Side-chain chemistry at the interface of a minibinder and a DUF309 domain

A helical surface that mixes oily and polar groups poses a chemical problem: a binder must cover the hydrocarbon without stripping water from polar groups that it cannot then pair. The site considered here, on a DUF309 domain-containing protein from Sulfolobaceae, has this character, with aromatic and aliphatic side chains lying among asparagines, serines and glutamates. All structures are computed, and each outcome reflects a prediction about the interface rather than a measurement of affinity.

The target sequence is: MRFLLFFKSERDAEEVKKYLRGSNLDVIDVRRGKLLEVDLRGEQKDLEVVKTMMGEPLEVVNAERLTGSFWEKFNSERFWECHELLEDRWKVSSGEERKYLQALIFLCTSLLKYRKGQIEVSNQLLEKALSLISELPEERLPLLYSKFVLNT

The starting minibinder, of 66 residues, is: IIELLEEAVDHLVEGYERKIEELEKYGSKGPLSAEEEIAIVKRKMKRSKKAFRPQLRIQKEMEAKQ

Computed backbone of the complex, before any changes:
């Protein structure tokens, strides 16, 4: 199973990742957004270990069954979830919609890298996102935004 | 989120500007002249700014409605 645990914590993401991995937890990643996000592979008992080490999370999400609004996650800066939701829609898309979704995927990945301080990689991904947007007719962008960002 | 998007684009633009400065100071190491490489970077920078502004405006409008 895979869980996302969200904490109201100002601790450094890399420090927390090392701390949790030191207890033999399979921590895929720790991400800094508006909250501290722990990406954990394991079972229910592993959640209890994390809770013992870090206190009660504000939210626990089953990462294998993502639900909720893309708009809400995007504004909460939960870009890994955004990326996953977009890929599901991208897989069944074509034409201009597929290009727009790919741009949003690059954008979310860019922001994930930006948050980790990987500025050069973030810039490369952001450039790809903006290049794809520039290939779309400008008059189409509000409709694509409404469909794929707001109504998700 | 708007502030984060603006920060990310600012860093992209700064990256382009640093590339131009390096080309002006040290020249090109590749097959193209420094002037040709600078023109390419400037075109990429202009395209990125053009693409970003409409999207940022849409985001600001939608957040104002919430």
């Amino acid at each position: 199973m895979r869980f996302l645990l969200f904490f109201k914590s100002e601790r450094d993401a890399e420090e927390v990742k090392k701390y949790l991995r030191g207890s033999n937890l399979d921590v895929i990643d720790v991400r800094r957004g508006k909250l501290l996000e722990v990406d954990l592979r394991g079972e229910q008992k592993d959640l209890e270990v994390v809770k013992t080490m870090m206190g009660e999370p504000l939210e626990v999400v089953n990462a294998e069954r993502l639900t909720g609004s893309f708009w809400e996650k995007f504004n909460s800066e939960r870009f890994w979830e955004c990326h996953e939701l977009l890929e599901d829609r991208w897989k069944v898309s074509s034409g201009e919609e597929r290009k727009y979704l790919q741009a949003l995927i690059f954008l979310c990945t860019s922001l994930l890298k930006y948050r980790k301080g990987q500025i050069e990689v973030s810039n490369q991904l952001l450039e790809k996102a903006l290049s794809l947007i520039s290939e779309l007719p400008e008059e189409r962008l509000p409709l694509l935004y409404s469909k794929f960002v707001l109504n998700t | 989120i708007i502030e984060l998007l603006e920060e990310a684009v600012d860093h992209l633009v700064e990256g382009y500007e640093r590339k131009i400065e390096e080309l002006e100071k040290y020249g090109s190491k590749g097959p193209l002249s420094a002037e040709e490489e600078i023109a390419i970077v400037k075109r990429k920078m202009k395209r990125s700014k053009k693409a970003f502004r409409p999207q940022l405006r849409i985001q600001k409008e939608m957040e104002a409605k919430q």

The binder presents two helices. The first, with the N-terminus, runs from the target's F74 and F79 past Y114 to N123 and E127. The second runs from the target's L130 and S134 toward Y145 and W71. Each mutant is compared with the parent, meaning the best design so far, which at first is the starting sequence.

The first mutant carries E7F, in the binder's first helix, and the predicted effect is strongly negative. The parent's glutamate forms a hydrogen bond with the target's Y114, presumably accepting it from the hydroxyl. Phenylalanine cannot take that role and adds bulk. No reliable binding arrangement emerges for the mutant, so the lost bond is only a plausible cause.

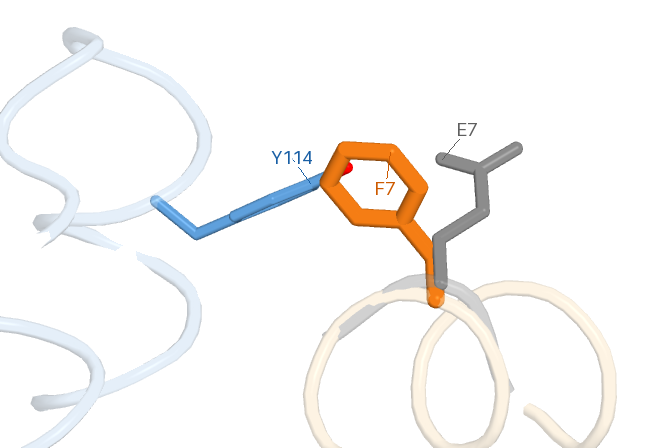
E7F beside the target's Y114, with the mutant laid onto the parent's pose; in the close-ups the old side chain is gray, the new one orange and target residues blue. In every panel, a dashed line is a polar contact in that particular model; some don't hold up in repeat predictions, and the text doesn't count them.

I1L, at the binder's N-terminus, leaves predicted stability essentially unchanged. Isoleucine rests against the target's F74, N75 and F79. Leucine keeps both aromatic partners and exchanges the N75 contact for a backbone hydrogen bond with the target's E77. Either isomer appears able to cover these rings, and the parent is retained.

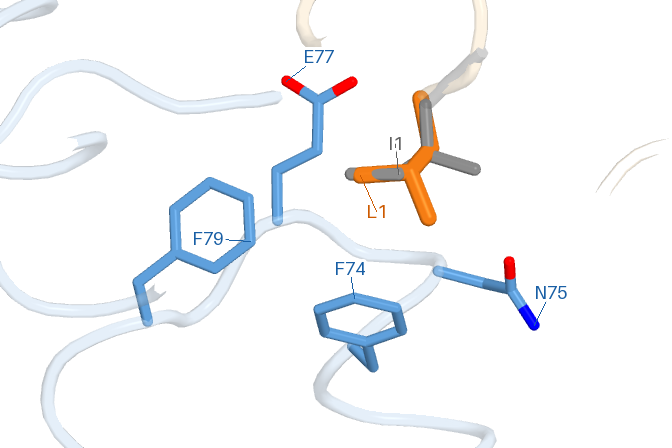
I1L with the target's F74, N75, E77 and F79.

L4Y is predicted to destabilize the complex severely. The binder's L4, in the first helix, nestles among the target's E77, F79, L111, Y114 and R115. With tyrosine there, the binder cannot be placed with confidence. A space bordered by so many side chains probably lacks room for a rigid ring and its hydroxyl.

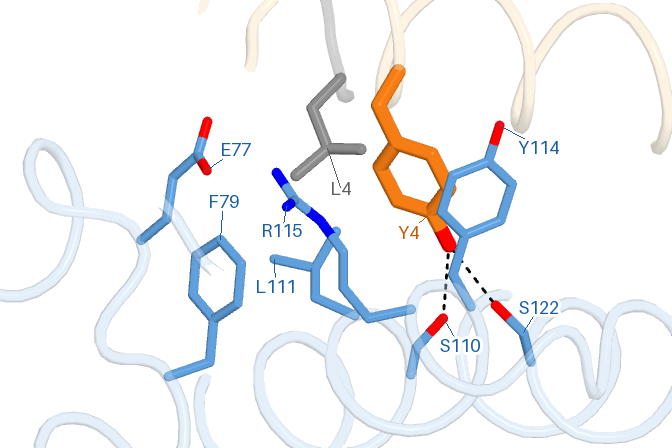
L4Y among the target's E77, F79, S110, L111, Y114, R115 and S122.

For L12T, farther along the same helix, the predicted effect is large and negative. The parent's leucine lies against the target's N123, L126 and E127 and makes a backbone hydrogen bond with N123. Threonine is shorter, more polar and less suited to a helix. Any of these properties could matter, since the mutant's placement is too uncertain to interpret.

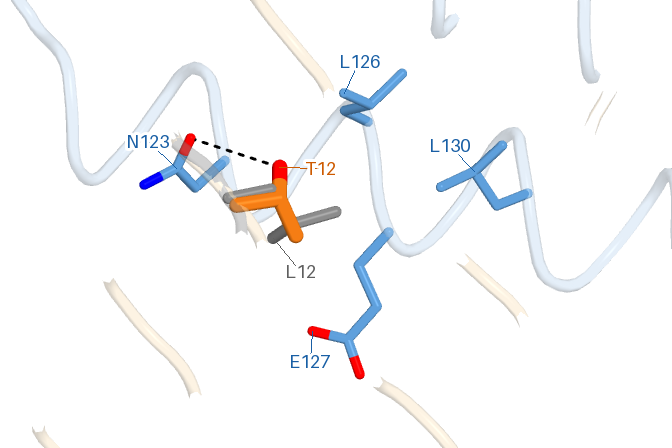
L12T with the target's N123, L126, E127 and L130.

S48P, in the binder's second helix, has a neutral predicted effect. Serine only grazes the target's L130, whereas the proline ring settles against it. However, the binder's A51 loses L130, and its H11 loses a backbone hydrogen bond with the target's N123. Gains and losses seem to cancel, and the edit is not kept.

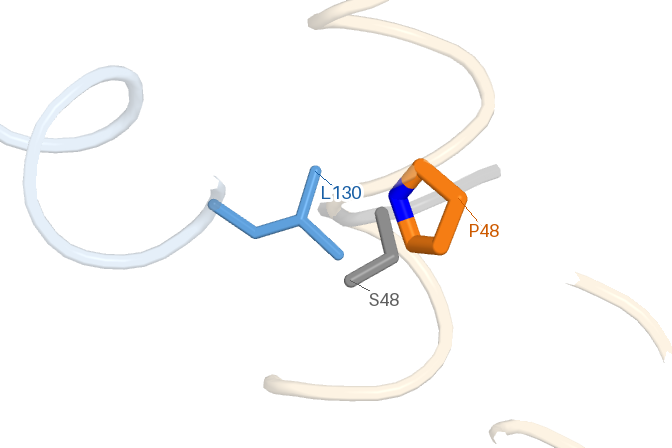
S48P near the target's L130, with the old binder laid onto the new pose.

I1V is predicted to stabilize the complex. Although one carbon smaller, valine preserves the contacts with the target's F74, N75 and F79 and adds E77, while the binder's Q59 reaches the target's F74. A compact aliphatic group may let the end of the chain sit more snugly where the two binder helices approach the same ring. This mutant becomes the parent.

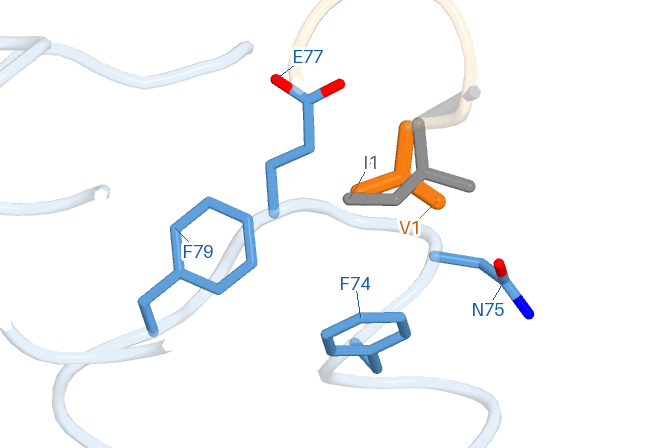
I1V against the target's F74, N75, E77 and F79.

With I58K, in the second helix, the predicted effect is negative. Isoleucine covers the target's P142 and Y145; lysine keeps Y145 but trades P142 for L150. The binder's Q55 also loses its hydrogen bond with the target's Y100. A charge is probably unwelcome on this largely nonpolar patch, and a new salt bridge from the binder's K44 to the target's E127 does not make up the difference.

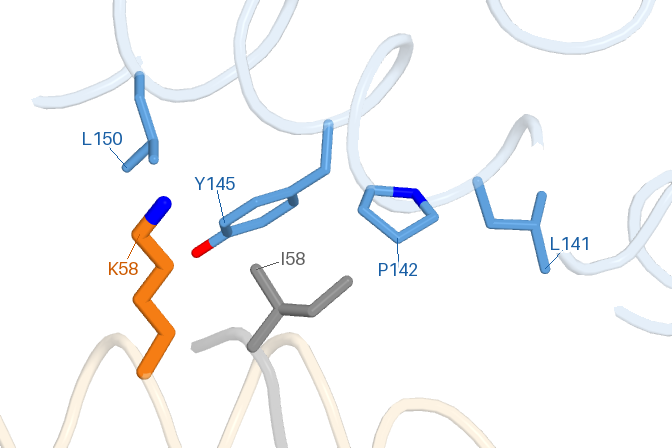
I58K with the target's L141, P142, Y145 and L150.

R47K makes no appreciable predicted difference. Arginine and lysine at this position in the second helix both lean on the target's S134, and the other contacts persist. Both are long and positively charged, so the guanidinium group itself appears dispensable. The parent keeps arginine.

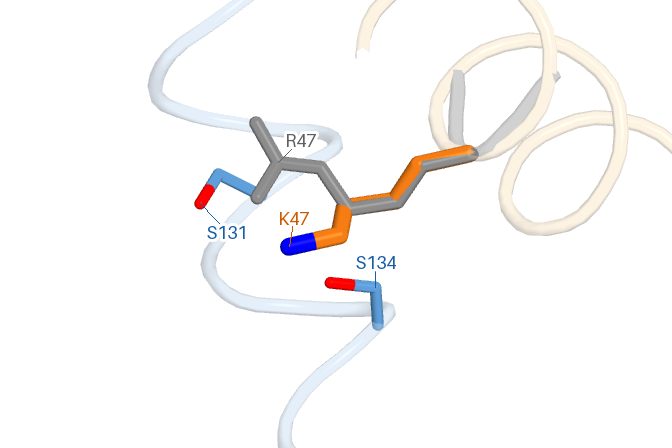
R47K alongside the target's S131 and S134.

At the same position, R47A is predicted to destabilize the complex greatly. Alanine makes no lasting contact with the target, leaving S134 without this partner. The losses extend to other binder residues, as A51 leaves the target's I133 and L12 leaves its E127. Given the result with lysine, length, positive charge or both may help seat the helix.

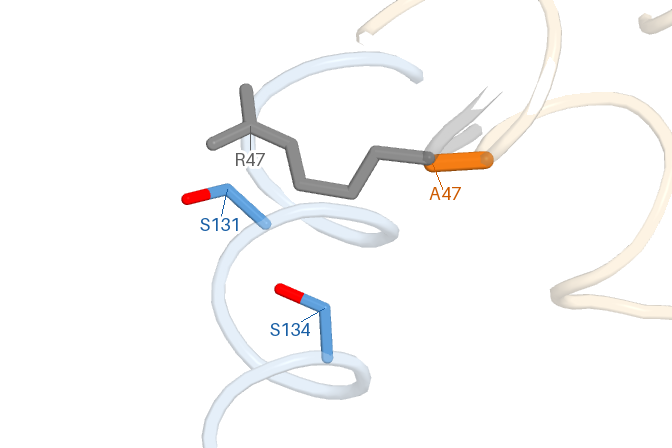
R47A alongside the target's S131 and S134.

L12K has a strongly negative predicted effect. Leucine's fit against the target's N123, L126 and E127 gives way to a complex with no dependable geometry. Lysine might in principle pair with E127, but it also brings a charge toward L126. Since it is both long and comfortable in helices, reach and helix preference alone are evidently insufficient here.

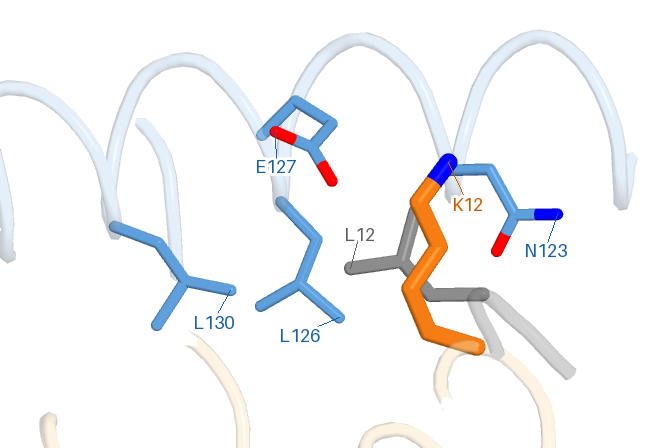
L12K with the target's N123, L126, E127 and L130.

P54I, in the second helix, is predicted to stabilize the complex substantially. Proline scarcely meets the target's L141, whereas isoleucine rests on E138. Nearby, the binder's R57 forms a salt bridge with that glutamate and its I58 gains the target's L141, although its Q59 loses packing against the target's W71 and F74. Replacing proline restores a backbone amide hydrogen, so a more regular helix may contribute along with the added surface. The new parent is I1V/P54I.

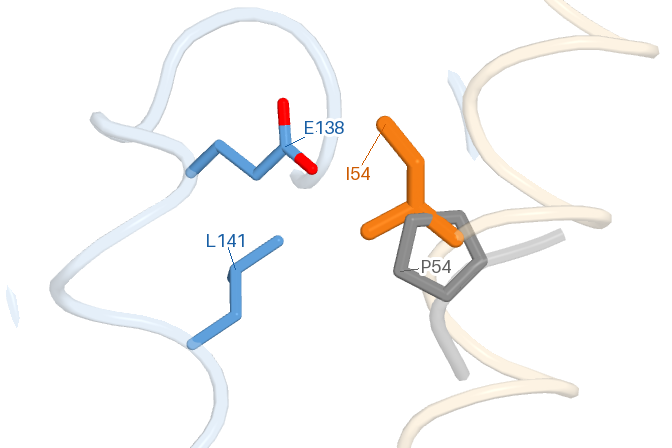
P54I near the target's E138 and L141.

For L12I, the predicted effect is negative and large. Isoleucine still touches the target's N123, L126 and E127, but the backbone hydrogen bond with N123 disappears. The binder's E7 also stops packing against the target's Y114, and its F52 leaves L130. Branching next to the backbone may shift the helix. Together with the threonine and lysine mutants, this suggests that both the shape and the nonpolar character of leucine matter.

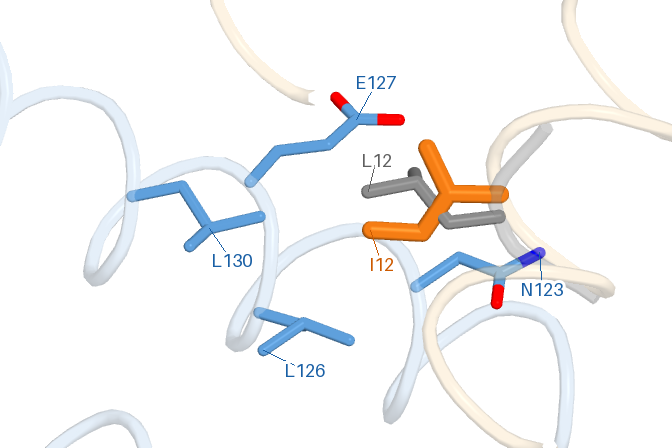
L12I with the target's N123, L126, E127 and L130.

Predicted stability holds about level with I58F, which is not carried forward. Phenylalanine covers the same target residues as isoleucine, namely L141, P142 and Y145, and the binder's K50 replaces R57 in the salt bridge with the target's E138. Compared with the lysine mutant, this suggests a patch that prefers hydrocarbon but is lenient about its shape.

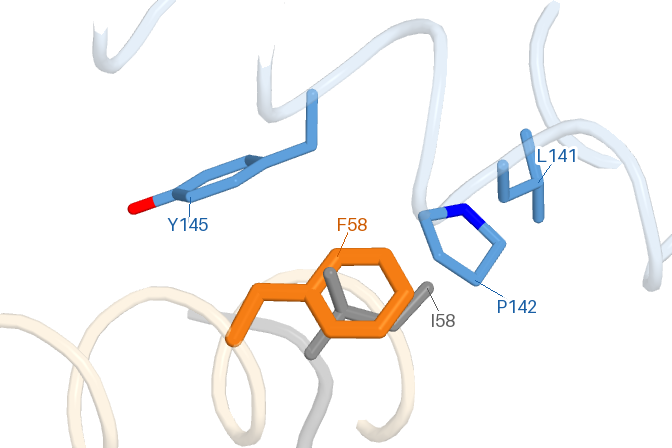
I58F against the target's L141, P142 and Y145.

E22N, in the binder's first helix, has a positive predicted effect. Neither glutamate nor asparagine contacts the target persistently, so there is no direct explanation. Elsewhere, the binder's V1, L5 and Q55 gain packing against the target's N75, F74 and Y100, respectively, while its Q59 loses packing against Y145. Removing a negative charge may act indirectly on the binder's fold or placement. The parent becomes I1V/E22N/P54I.

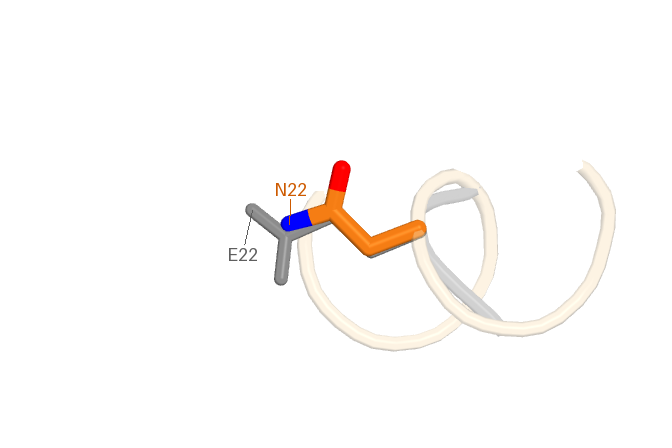
E22N, with no target residue close enough to be drawn.

The predicted effect of K44N, in the second helix, is negligible. Lysine and asparagine each merely brush the target's E127, and no other contacts change. Proximity to an opposite charge seems to offer little without a sustained pairing, and the parent stands.

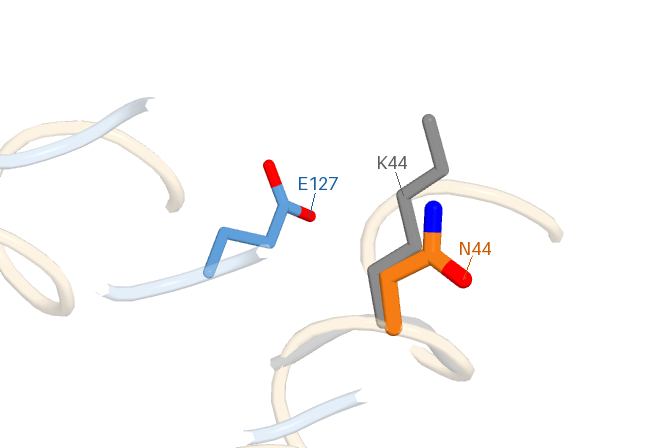
K44N near the target's E127.

M62L, near the end of the second helix, is predicted neither to stabilize nor to destabilize the complex appreciably. Leucine preserves methionine's contacts with the target's W71, S146 and L150 and adds Y145. Either nonpolar side chain appears adequate, and the extra contact brings no clear benefit. Methionine is retained.

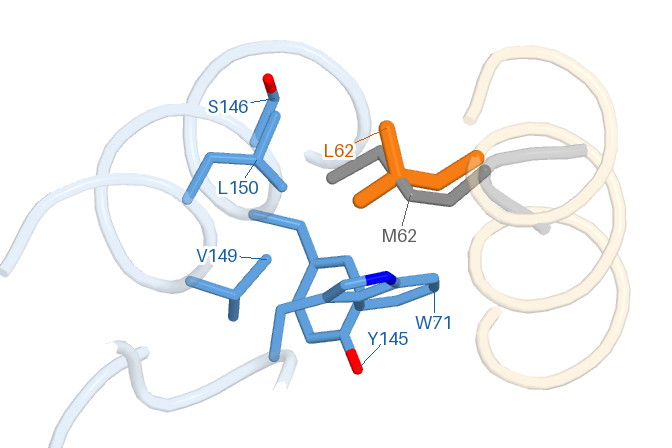
M62L among the target's W71, Y145, S146, V149 and L150.

Q55K is predicted to destabilize the complex. The parent's glutamine, in the second helix, forms a hydrogen bond with the target's Y100 and lies against Y100 and I133. Lysine gives these up for a glancing contact with the target's L107, and the binder's Q59 pulls away from W71 and F74. A neutral amide, able both to donate and to accept hydrogen bonds, probably suits these oily surroundings better than a cation.

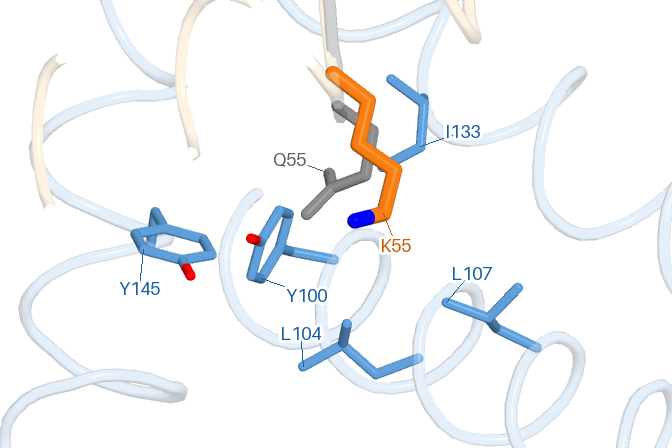
Q55K with the target's Y100, L104, L107, I133 and Y145.

With R47L, the predicted effect is negative. Leucine still meets the target's S134, as arginine does, but the binder's V1, L5 and S48 lose the target's F79, F74 and L130, respectively. Touching S134 is therefore not the whole requirement. The order at this position, with arginine and lysine ahead of leucine and alanine, fits a role for both length and charge, although no salt bridge from R47 is seen.

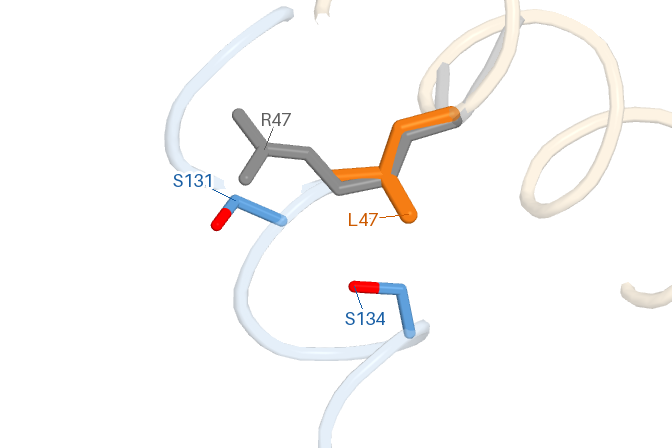
R47L alongside the target's S131 and S134.

A51F, in the second helix, is predicted to destabilize the complex sharply. Alanine fits against the target's L130, I133 and S134. Phenylalanine keeps L130 and I133 but loses S134, and the binder's L5, on the other helix, loses the target's F74, L107 and L111. The ring probably acts as a wedge where the surfaces already lie close, despite new polar contacts from the binder's K44 and R47.

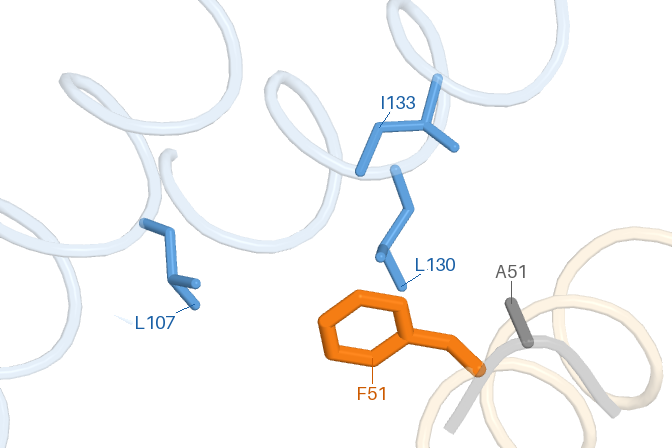
A51F with the target's L107, L130 and I133, the old binder laid onto the new pose.

The best design overall is I1V/E22N/P54I. Its interface is modelled with confidence, and it is predicted to form a much more stable complex than the starting binder, with P54I providing the largest step.

Its sequence is: VIELLEEAVDHLVEGYERKIENLEKYGSKGPLSAEEEIAIVKRKMKRSKKAFRIQLRIQKEMEAKQ

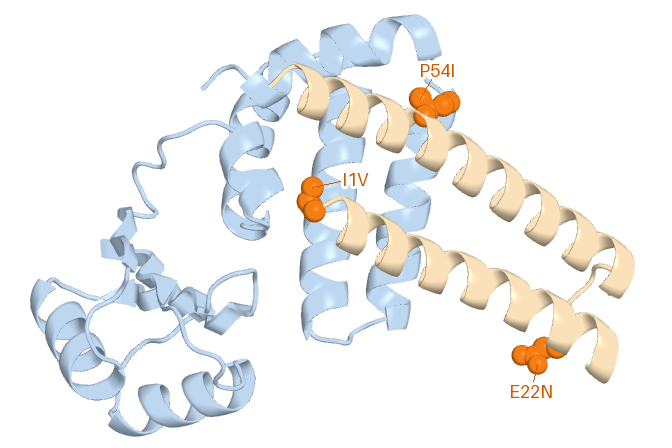
The whole final complex, with the target pale blue, the binder pale orange and the side chains that differ from the start as orange spheres.

Along the binder's first helix, the predictions favor closely fitted aliphatic groups with a polar partner for tyrosine. They favor valine at position 1 against the target's F74 and F79, leucine at 4 beside its L111 and Y114, and glutamate at 7 for the Y114 hydroxyl. At binder position 12, facing the target's N123 and L126, leucine is preferred to every alternative tried, including its own isomer. Asparagine is favored over glutamate at position 22 for reasons the contacts leave unclear.

Along the second helix, the predictions favor a long cation at binder position 47 by the target's S134, a small residue at 51 against its L130 and I133, and glutamine at 55 for its Y100. Isoleucine is preferred to proline at 54, near the target's E138. Binder positions 58 and 62 accept more than one nonpolar shape, and the edits at 44 and 48 matter little. The changes to avoid, according to the predictions, are aromatic rings at binder positions 4, 7 and 51, lysine at 12, 55 and 58, branching next to the backbone at 12, and a shorter, uncharged side chain at 47.